Target, a DUF3168 domain-containing protein: MDVIGLAAEALKPISDEGTIVQQGWYDESLKRLHVTLWKLRDTEDAHSDDECEIEAASIQVNIWSRSDQQTLVKRIKRLMKKNGFLFQEGNDQTETDTGIFINAMRFLILKEAEETEE

Starting design, a 70-residue minibinder: MTNEEKEQVLMDLMYMIQREIPIKKIRAFNRLTIKFQRMFKSGGEVSDEDFEKLKQELEDFYEKVLAANQ

Predicted starting complex, target first:
């Protein structure tokens, strides 16, 4: 499962409007609001044996900006939910020394094992 | 080590951290990612001393991440 590709597709409406959405982490060179996507390591508790046939993947979605972006947070949550992602947790943080505001979000996606490939 | 090799070593370590970092530690981690970005943006040669110092900071941070996840 390509969780980064699925998340990028889910967020296509905001990227089509000119918001930077990319795989990675904070990029100081961009000097503007950007959204990043990063695949997290799955825990043992997130899987079962082969008999489960359900794949689970977790993704970190961060908004890096200069202020709290709650309107964009709500929009991202709606877009991700529409595309099968489950919101897990969020954390909003500011770093006084850098002036960077972080809206951090984590999502989980569950998919049945792929059966369409030969 | 060349600048490219030093950069790659630090990037690999940061990727390991990013996969496991608790959400509440992202701010503290990002201070280190900014140090990394500025180190390799300055356009000059990265000294072995500066490289080893940041590498140690990242290793120490990674140990805290692993401990927090236990």
């Amino acid at each position: 499962m390509d969780v980064i590709g699925l998340a990028a597709e889910a967020l296509k409406p905001i990227s089509d409007e000119g918001t930077i959405v990319q795989q990675g982490w904070y990029d100081e060179s961009l000097k503007r609001l950007h959204v990043t996507l990063w695949k997290l390591r799955d825990t043992e508790d997130a899987h079962s044996d082969d008999e489960c046939e359900i794949e689970a993947a977790s993704i970190q979605v961060n908004i890096w900006s200069r202020s709290d972006q709650q309107t964009l947070v709500k929009r991202i949550k709606r877009l991700m939910k529409k595309n099968g992602f489950l919101f897990q947790e969020g954390n909003d943080q500011t770093e006084t020394d850098t002036g960077i505001f972080i809206n951090a979000m984590r999502f989980l996606i569950l998919k049945e094992a792929e059966e369409t490939e030969e | 080590m060349t600048n490219e090799e030093k950069e790659q070593v630090l990037m690999d370590l940061m990727y390991m951290i990013q996969r496991e970092i608790p959400i509440k530690k992202i701010r503290a981690f990002n201070r280190l990612t900014i140090k990394f970005q500025r180190m390799f943006k300055s356009g000059g040669e990265v000294s072995d001393e500066d490289f080893e110092k940041l590498k140690q900071e990242l290793e120490d941070f990674y140990e805290k991440v692993l401990a927090a996840n236990q």

The site combined an aromatic patch (target W25, Y26, W38 and W64) with a strand surface around I102 and A104, bordered by charged E28, R41 and E95. The binder covered it with two helices and their connecting loop. All structures and outcomes here were computed, not measured.

## Round 1: I23D+K41H

In silico, I23D+K41H sharply lowered affinity relative to the starting design. Binder I23, in helix 2, had rested against target E89, G90, N91, A104 and R106, whereas binder K41 only grazed target E28 and S29. The variant could not be placed reliably. Burying a carboxylate near target E89 was the likelier problem, though neither replacement was tested alone.

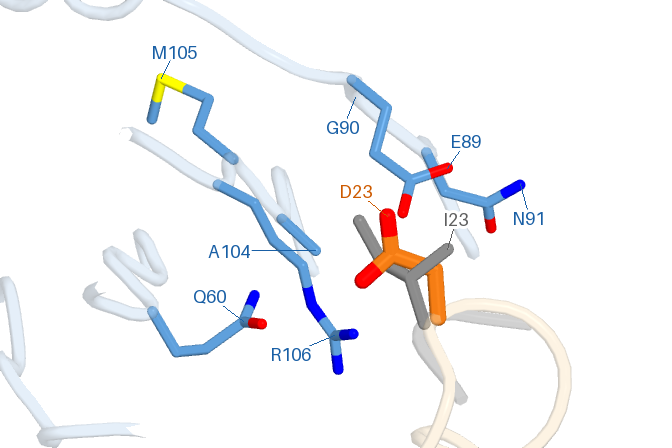
I23D overlaid on the earlier pose near target E89, A104 and R106, with the old side chain gray, the new one orange and target residues blue. In every panel, a dashed line is a polar contact in that particular model; the text goes by what most predictions agree on, which may be fewer bonds.

## Round 2: K24G

Once K24G was introduced, the predicted interaction strengthened greatly, and this became the running best. Both lysine and glycine at this helix 2 position merely brushed target N91 and Q93, so local contacts did not explain the gain. Elsewhere, binder M14 and Y15 settled onto target W25, with Y15 leaving target W38, which suggested that the binder had reseated itself.

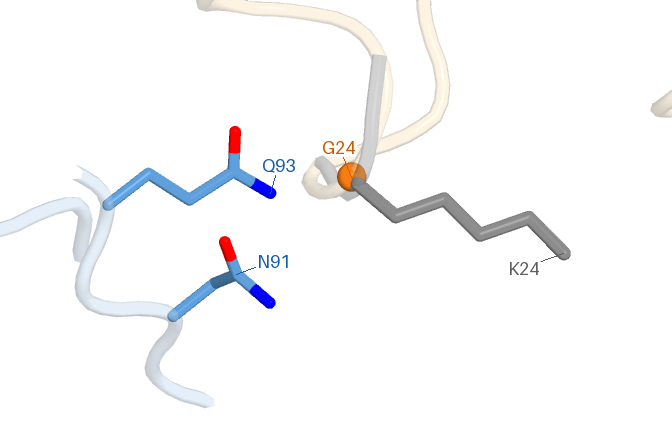
K24G beside target N91 and Q93.

## Round 3: I26V

With I26V, the binder was predicted to bind more tightly, and the replacement joined K24G in the running best. Valine, one carbon smaller, kept this helix 2 position against target W38 and I102 but gave up target Q60. Binder M11 and I21 gained contact with target W25 and W38, respectively, so trimming the side chain may have let other residues approach.

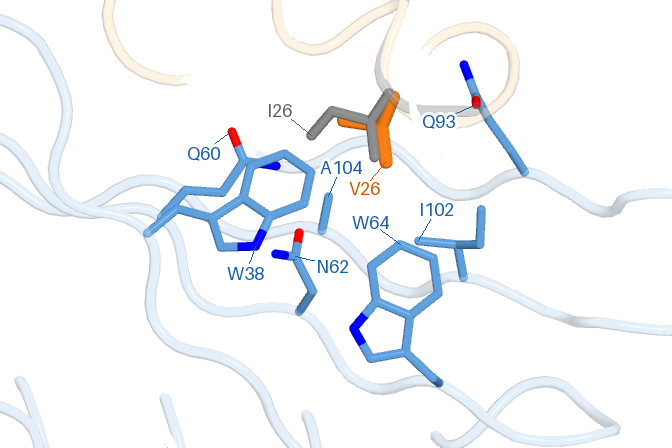
I26V among target W38, Q60, W64 and I102.

## Round 4: R38S

In silico, R38S cut affinity far below that of the running best. Binder R38, in helix 2, had formed a salt bridge with target E28. Serine is short and uncharged, and the variant had no dependable binding pose, suggesting that this charge pair helped anchor the helix.

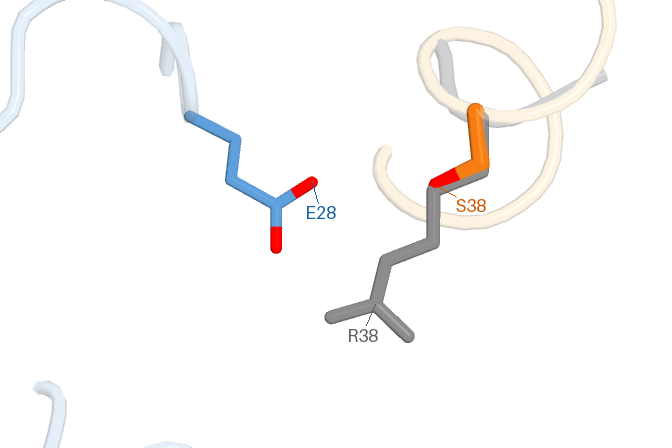
R38S superimposed on the earlier pose beside target E28.

## Round 5: R19N+F29Y

Once R19N+F29Y was introduced, the modelled interaction weakened. In helix 1, N19 retained arginine's packing and backbone hydrogen bond with target R41, and exchanged a like-charge approach to target K39 for a hydrogen bond to its backbone. In helix 2, Y29 kept phenylalanine's contact with target W38 but lost W25. Binder Q18 also lost its hydrogen bonds to target W25 and K39. These losses may have outweighed the gains, but the two replacements' effects could not be separated.

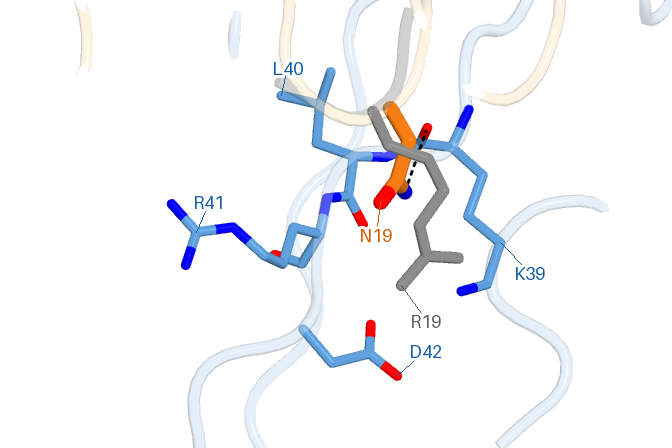
R19N alongside target K39, L40 and R41.

## Round 6: T33R

With T33R, the binder was expected to bind far more loosely. Binder T33, in helix 2, had lain against target W25, and no trustworthy complex emerged with arginine. A long, charged side chain probably fitted poorly where a compact one had met the indole ring.

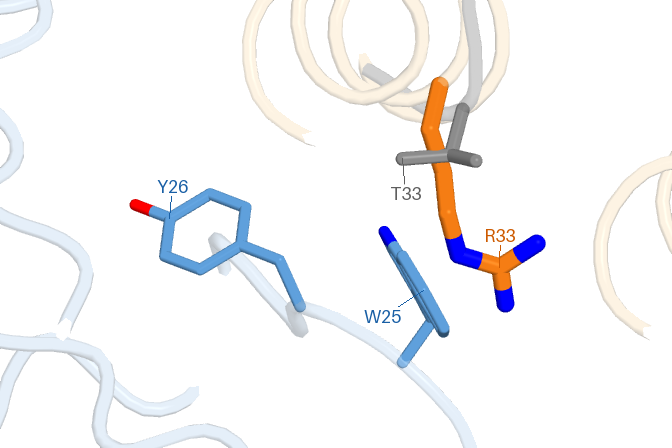
T33R near target W25 and Y26.

## Round 7: R27E

In silico, R27E lowered affinity steeply. Binder R27, in helix 2, had leaned on target E95 and hydrogen-bonded to the backbone of target T94. Glutamate kept the main-chain bond to target Q93 but lost the bond to T94, while binder M11, M14 and Y15 came off target W25. Setting one acid against another, target E95, was plausibly unfavorable.

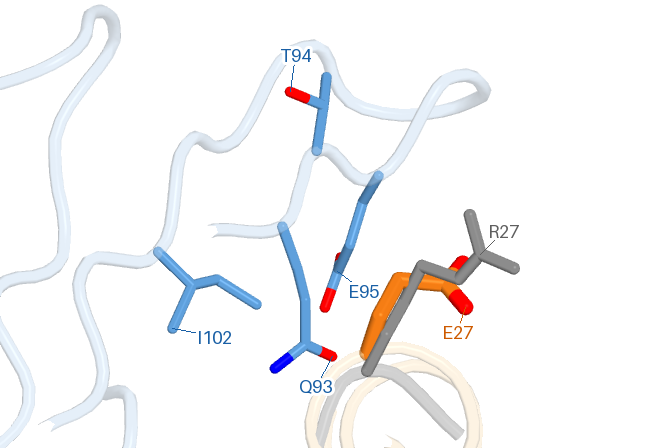
R27E facing target Q93, T94 and E95.

## Round 8: N30D

Once N30D was introduced, the computed interaction became much weaker. Aspartate still touched target Y26 and W64 from helix 2, as asparagine had, but brought a negative charge close to target E95. Because the two side chains have nearly the same shape, charge was the likely cause.

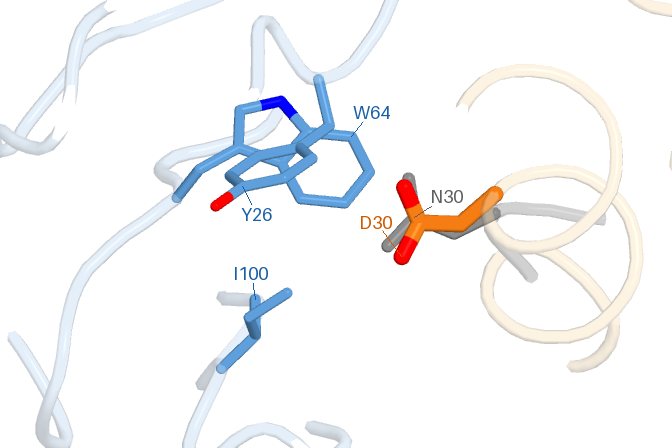
N30D against target Y26, W64 and I100.

## Round 9: Q37L

With Q37L, predicted binding was far looser. Binder Q37, in helix 2, had hydrogen-bonded to the backbone of target Y26 and E28. A leucine side chain cannot make such bonds, which may explain why the variant found no convincing placement.

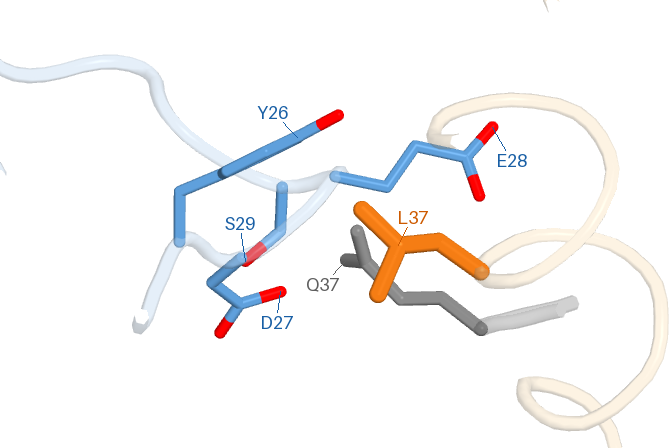
Q37L beside target Y26, D27 and E28.

## Round 10: E20Q

In silico, E20Q greatly reduced affinity. Binder E20, in helix 1, had lain against target R41 and formed a salt bridge with it. Glutamine preserved the size but removed the charge, and the pose became uncertain, pointing to the importance of the ion pair.

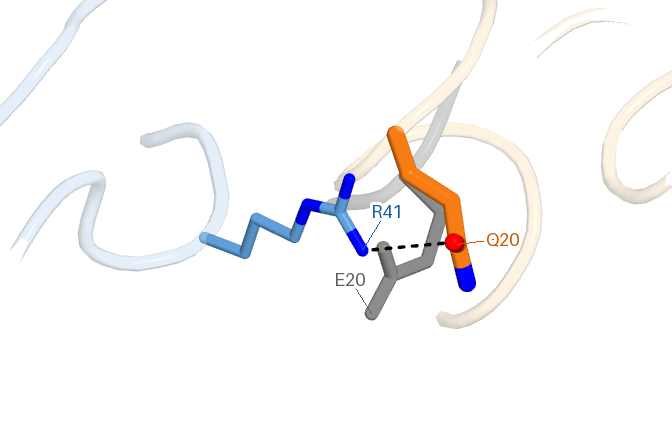
E20Q next to target R41.

## Round 11: Y15P+E20M

Once Y15P+E20M was introduced, the predicted interaction weakened severely, leaving no reliable pose. Binder Y15 had contacted target W25, and proline both removed that ring and risked distorting helix 1. Methionine at binder position 20, like glutamine, could not form the salt bridge with target R41. Either replacement might have been enough.

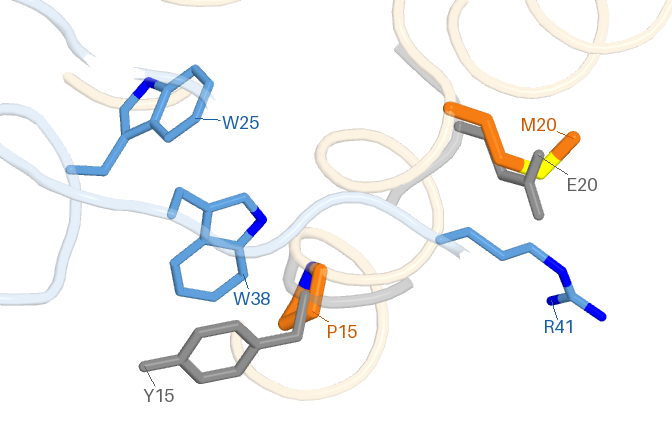
Y15P+E20M with target W25, W38 and R41.

## Round 12: I21P+I23A

With I21P+I23A, the binder was expected to hold the target much more loosely, and its position was unresolved. Binder I21, in the loop, had touched target W38 and bonded through its backbone to target R106. Proline may have bent that loop unfavorably, while alanine removed most of the side chain that binder I23 had laid across the target strands. Their separate costs remained unknown.

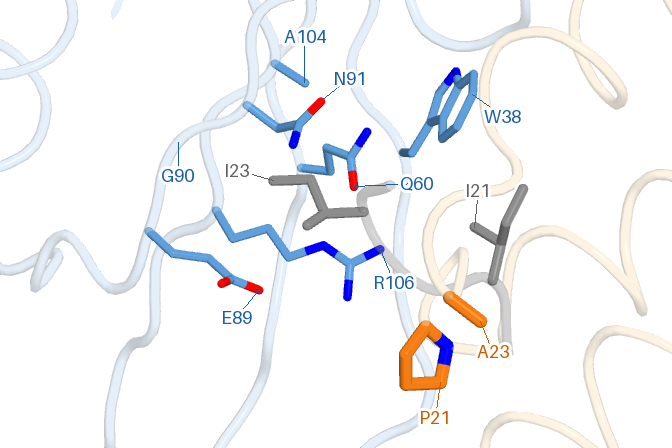
I21P+I23A laid onto the earlier pose near target W38, N91, A104 and R106.

## Round 13: R27M+T33V

In silico, R27M+T33V raised affinity, and both replacements joined K24G+I26V in the running best. Binder M27 kept the backbone bond to target Q93 and spread across target Q93, T94, E95, I100 and I102. Binder V33 met target W25 as threonine had, with a methyl replacing the hydroxyl. Better nonpolar packing at either position could have contributed. Since methionine also lacked arginine's positive charge and bond to target T94, the earlier R27E result more likely reflected the added acid.

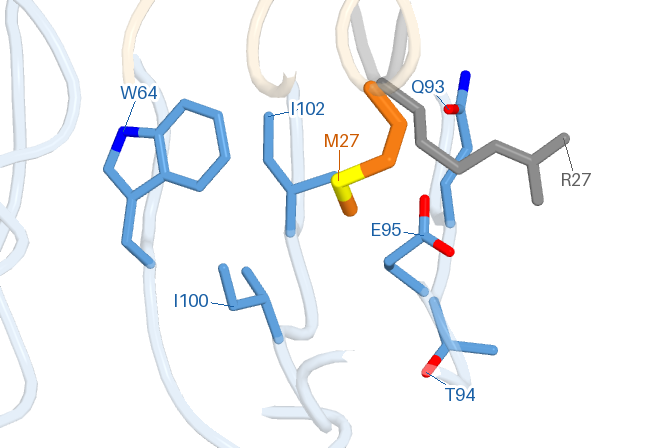
R27M among target Q93, E95, I100 and I102.

## Round 14: Q18E

Once Q18E was introduced, the modelled interaction persisted essentially unaltered, and the running best kept glutamine. Both side chains reached from helix 1 to lie against target W38 and hydrogen-bond with target W25 and the K39 backbone. Shape and hydrogen bonding seemed to matter more here than charge.

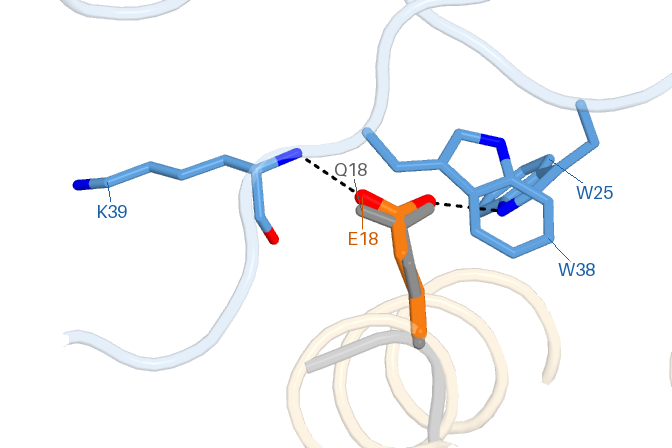
Q18E with target W25, W38 and K39.

## Round 15: R31E

With R31E, computed binding was much looser. The salt bridge from binder R31, in helix 2, to target E95 gave way to two neighboring negative charges. Binder M11, M14 and Y15 also left target W25, so the repulsion may have shifted the whole binder.

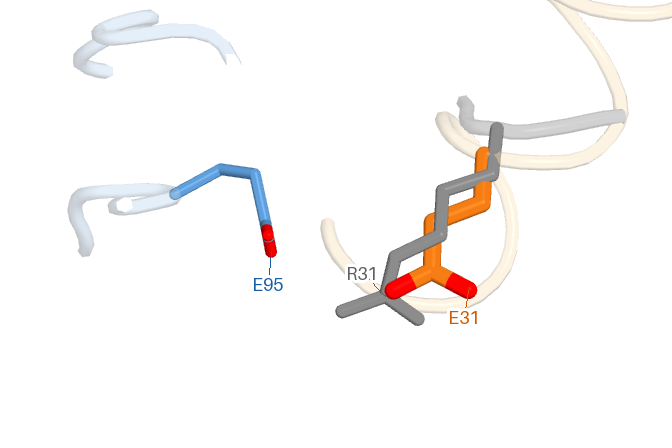
R31E opposite target E95.

## Round 16: Q18W

In silico, Q18W caused a large drop in affinity. Tryptophan contacted target W25 and W38 but lacked glutamine's hydrogen bonds to target W25 and K39, and binder M11 and F29 lost touch with W25. Alongside Q18E, this suggested that aromatic bulk could not substitute for a slim polar group.

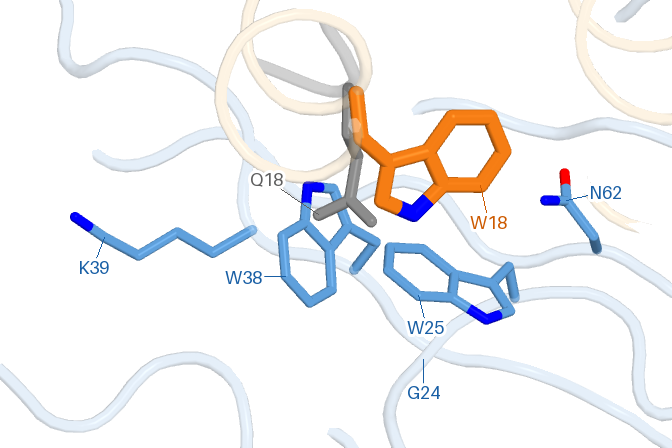
Q18W amid target W25, W38 and K39.

## Round 17: F29A

Once F29A was introduced, the predicted interaction weakened. Binder F29, in helix 2, had spanned target W25 and W38, whereas alanine reached only W25. Binder M11 and Y15 also lost contact with that residue. Phenylalanine probably helped by bridging both tryptophans, which tyrosine had also failed to do in round 5.

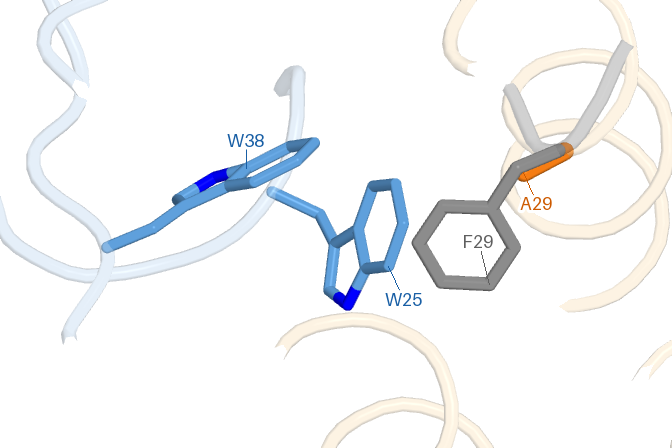
F29A beside target W25 and W38.

## The final design and what the target wanted

The overall best carried K24G+I26V+R27M+T33V and was predicted to bind far better than the start, with a confidently modelled interface.

Final sequence: MTNEEKEQVLMDLMYMIQREIPIGKVMAFNRLVIKFQRMFKSGGEVSDEDFEKLKQELEDFYEKVLAANQ

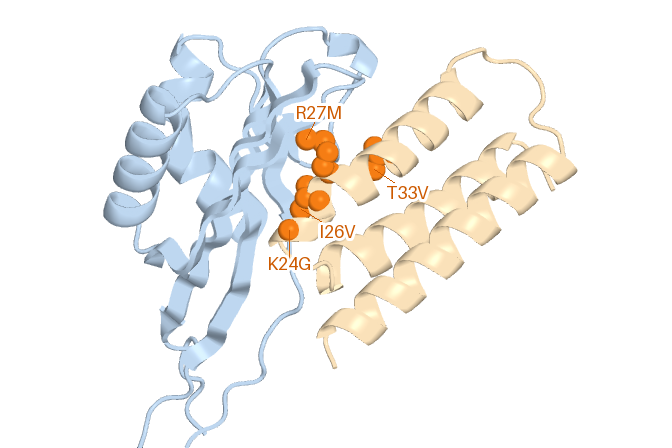
The final complex, with the target pale blue, the binder pale orange and side chains that differ from the start as orange spheres.

The predictions favored a nonpolar center. Binder I23, a compact V26 and a flexible M27 covered the target strands, with glycine at neighboring position 24. Binder M11, M14, Y15, F29 and V33 gathered around target W25, with F29 also reaching target W38. M27 and V33 were supported only as a pair.

Around that center, they favored complementary charges: binder E20 with target R41, binder R31 with target E95, and binder R38 with target E28. They also preferred neutral amides at binder positions 30 and 37, and either glutamine or glutamate at 18.

The changes they disfavored were acids at binder positions 27, 30 and 31 near target E95, bulky side chains at 18 or 33, shrinking F29, and removing the outer salt bridges or the hydrogen bonds of Q37. Prolines at 15 or 21 and a small or acidic residue at 23 also fared poorly, though each was tried only alongside another replacement.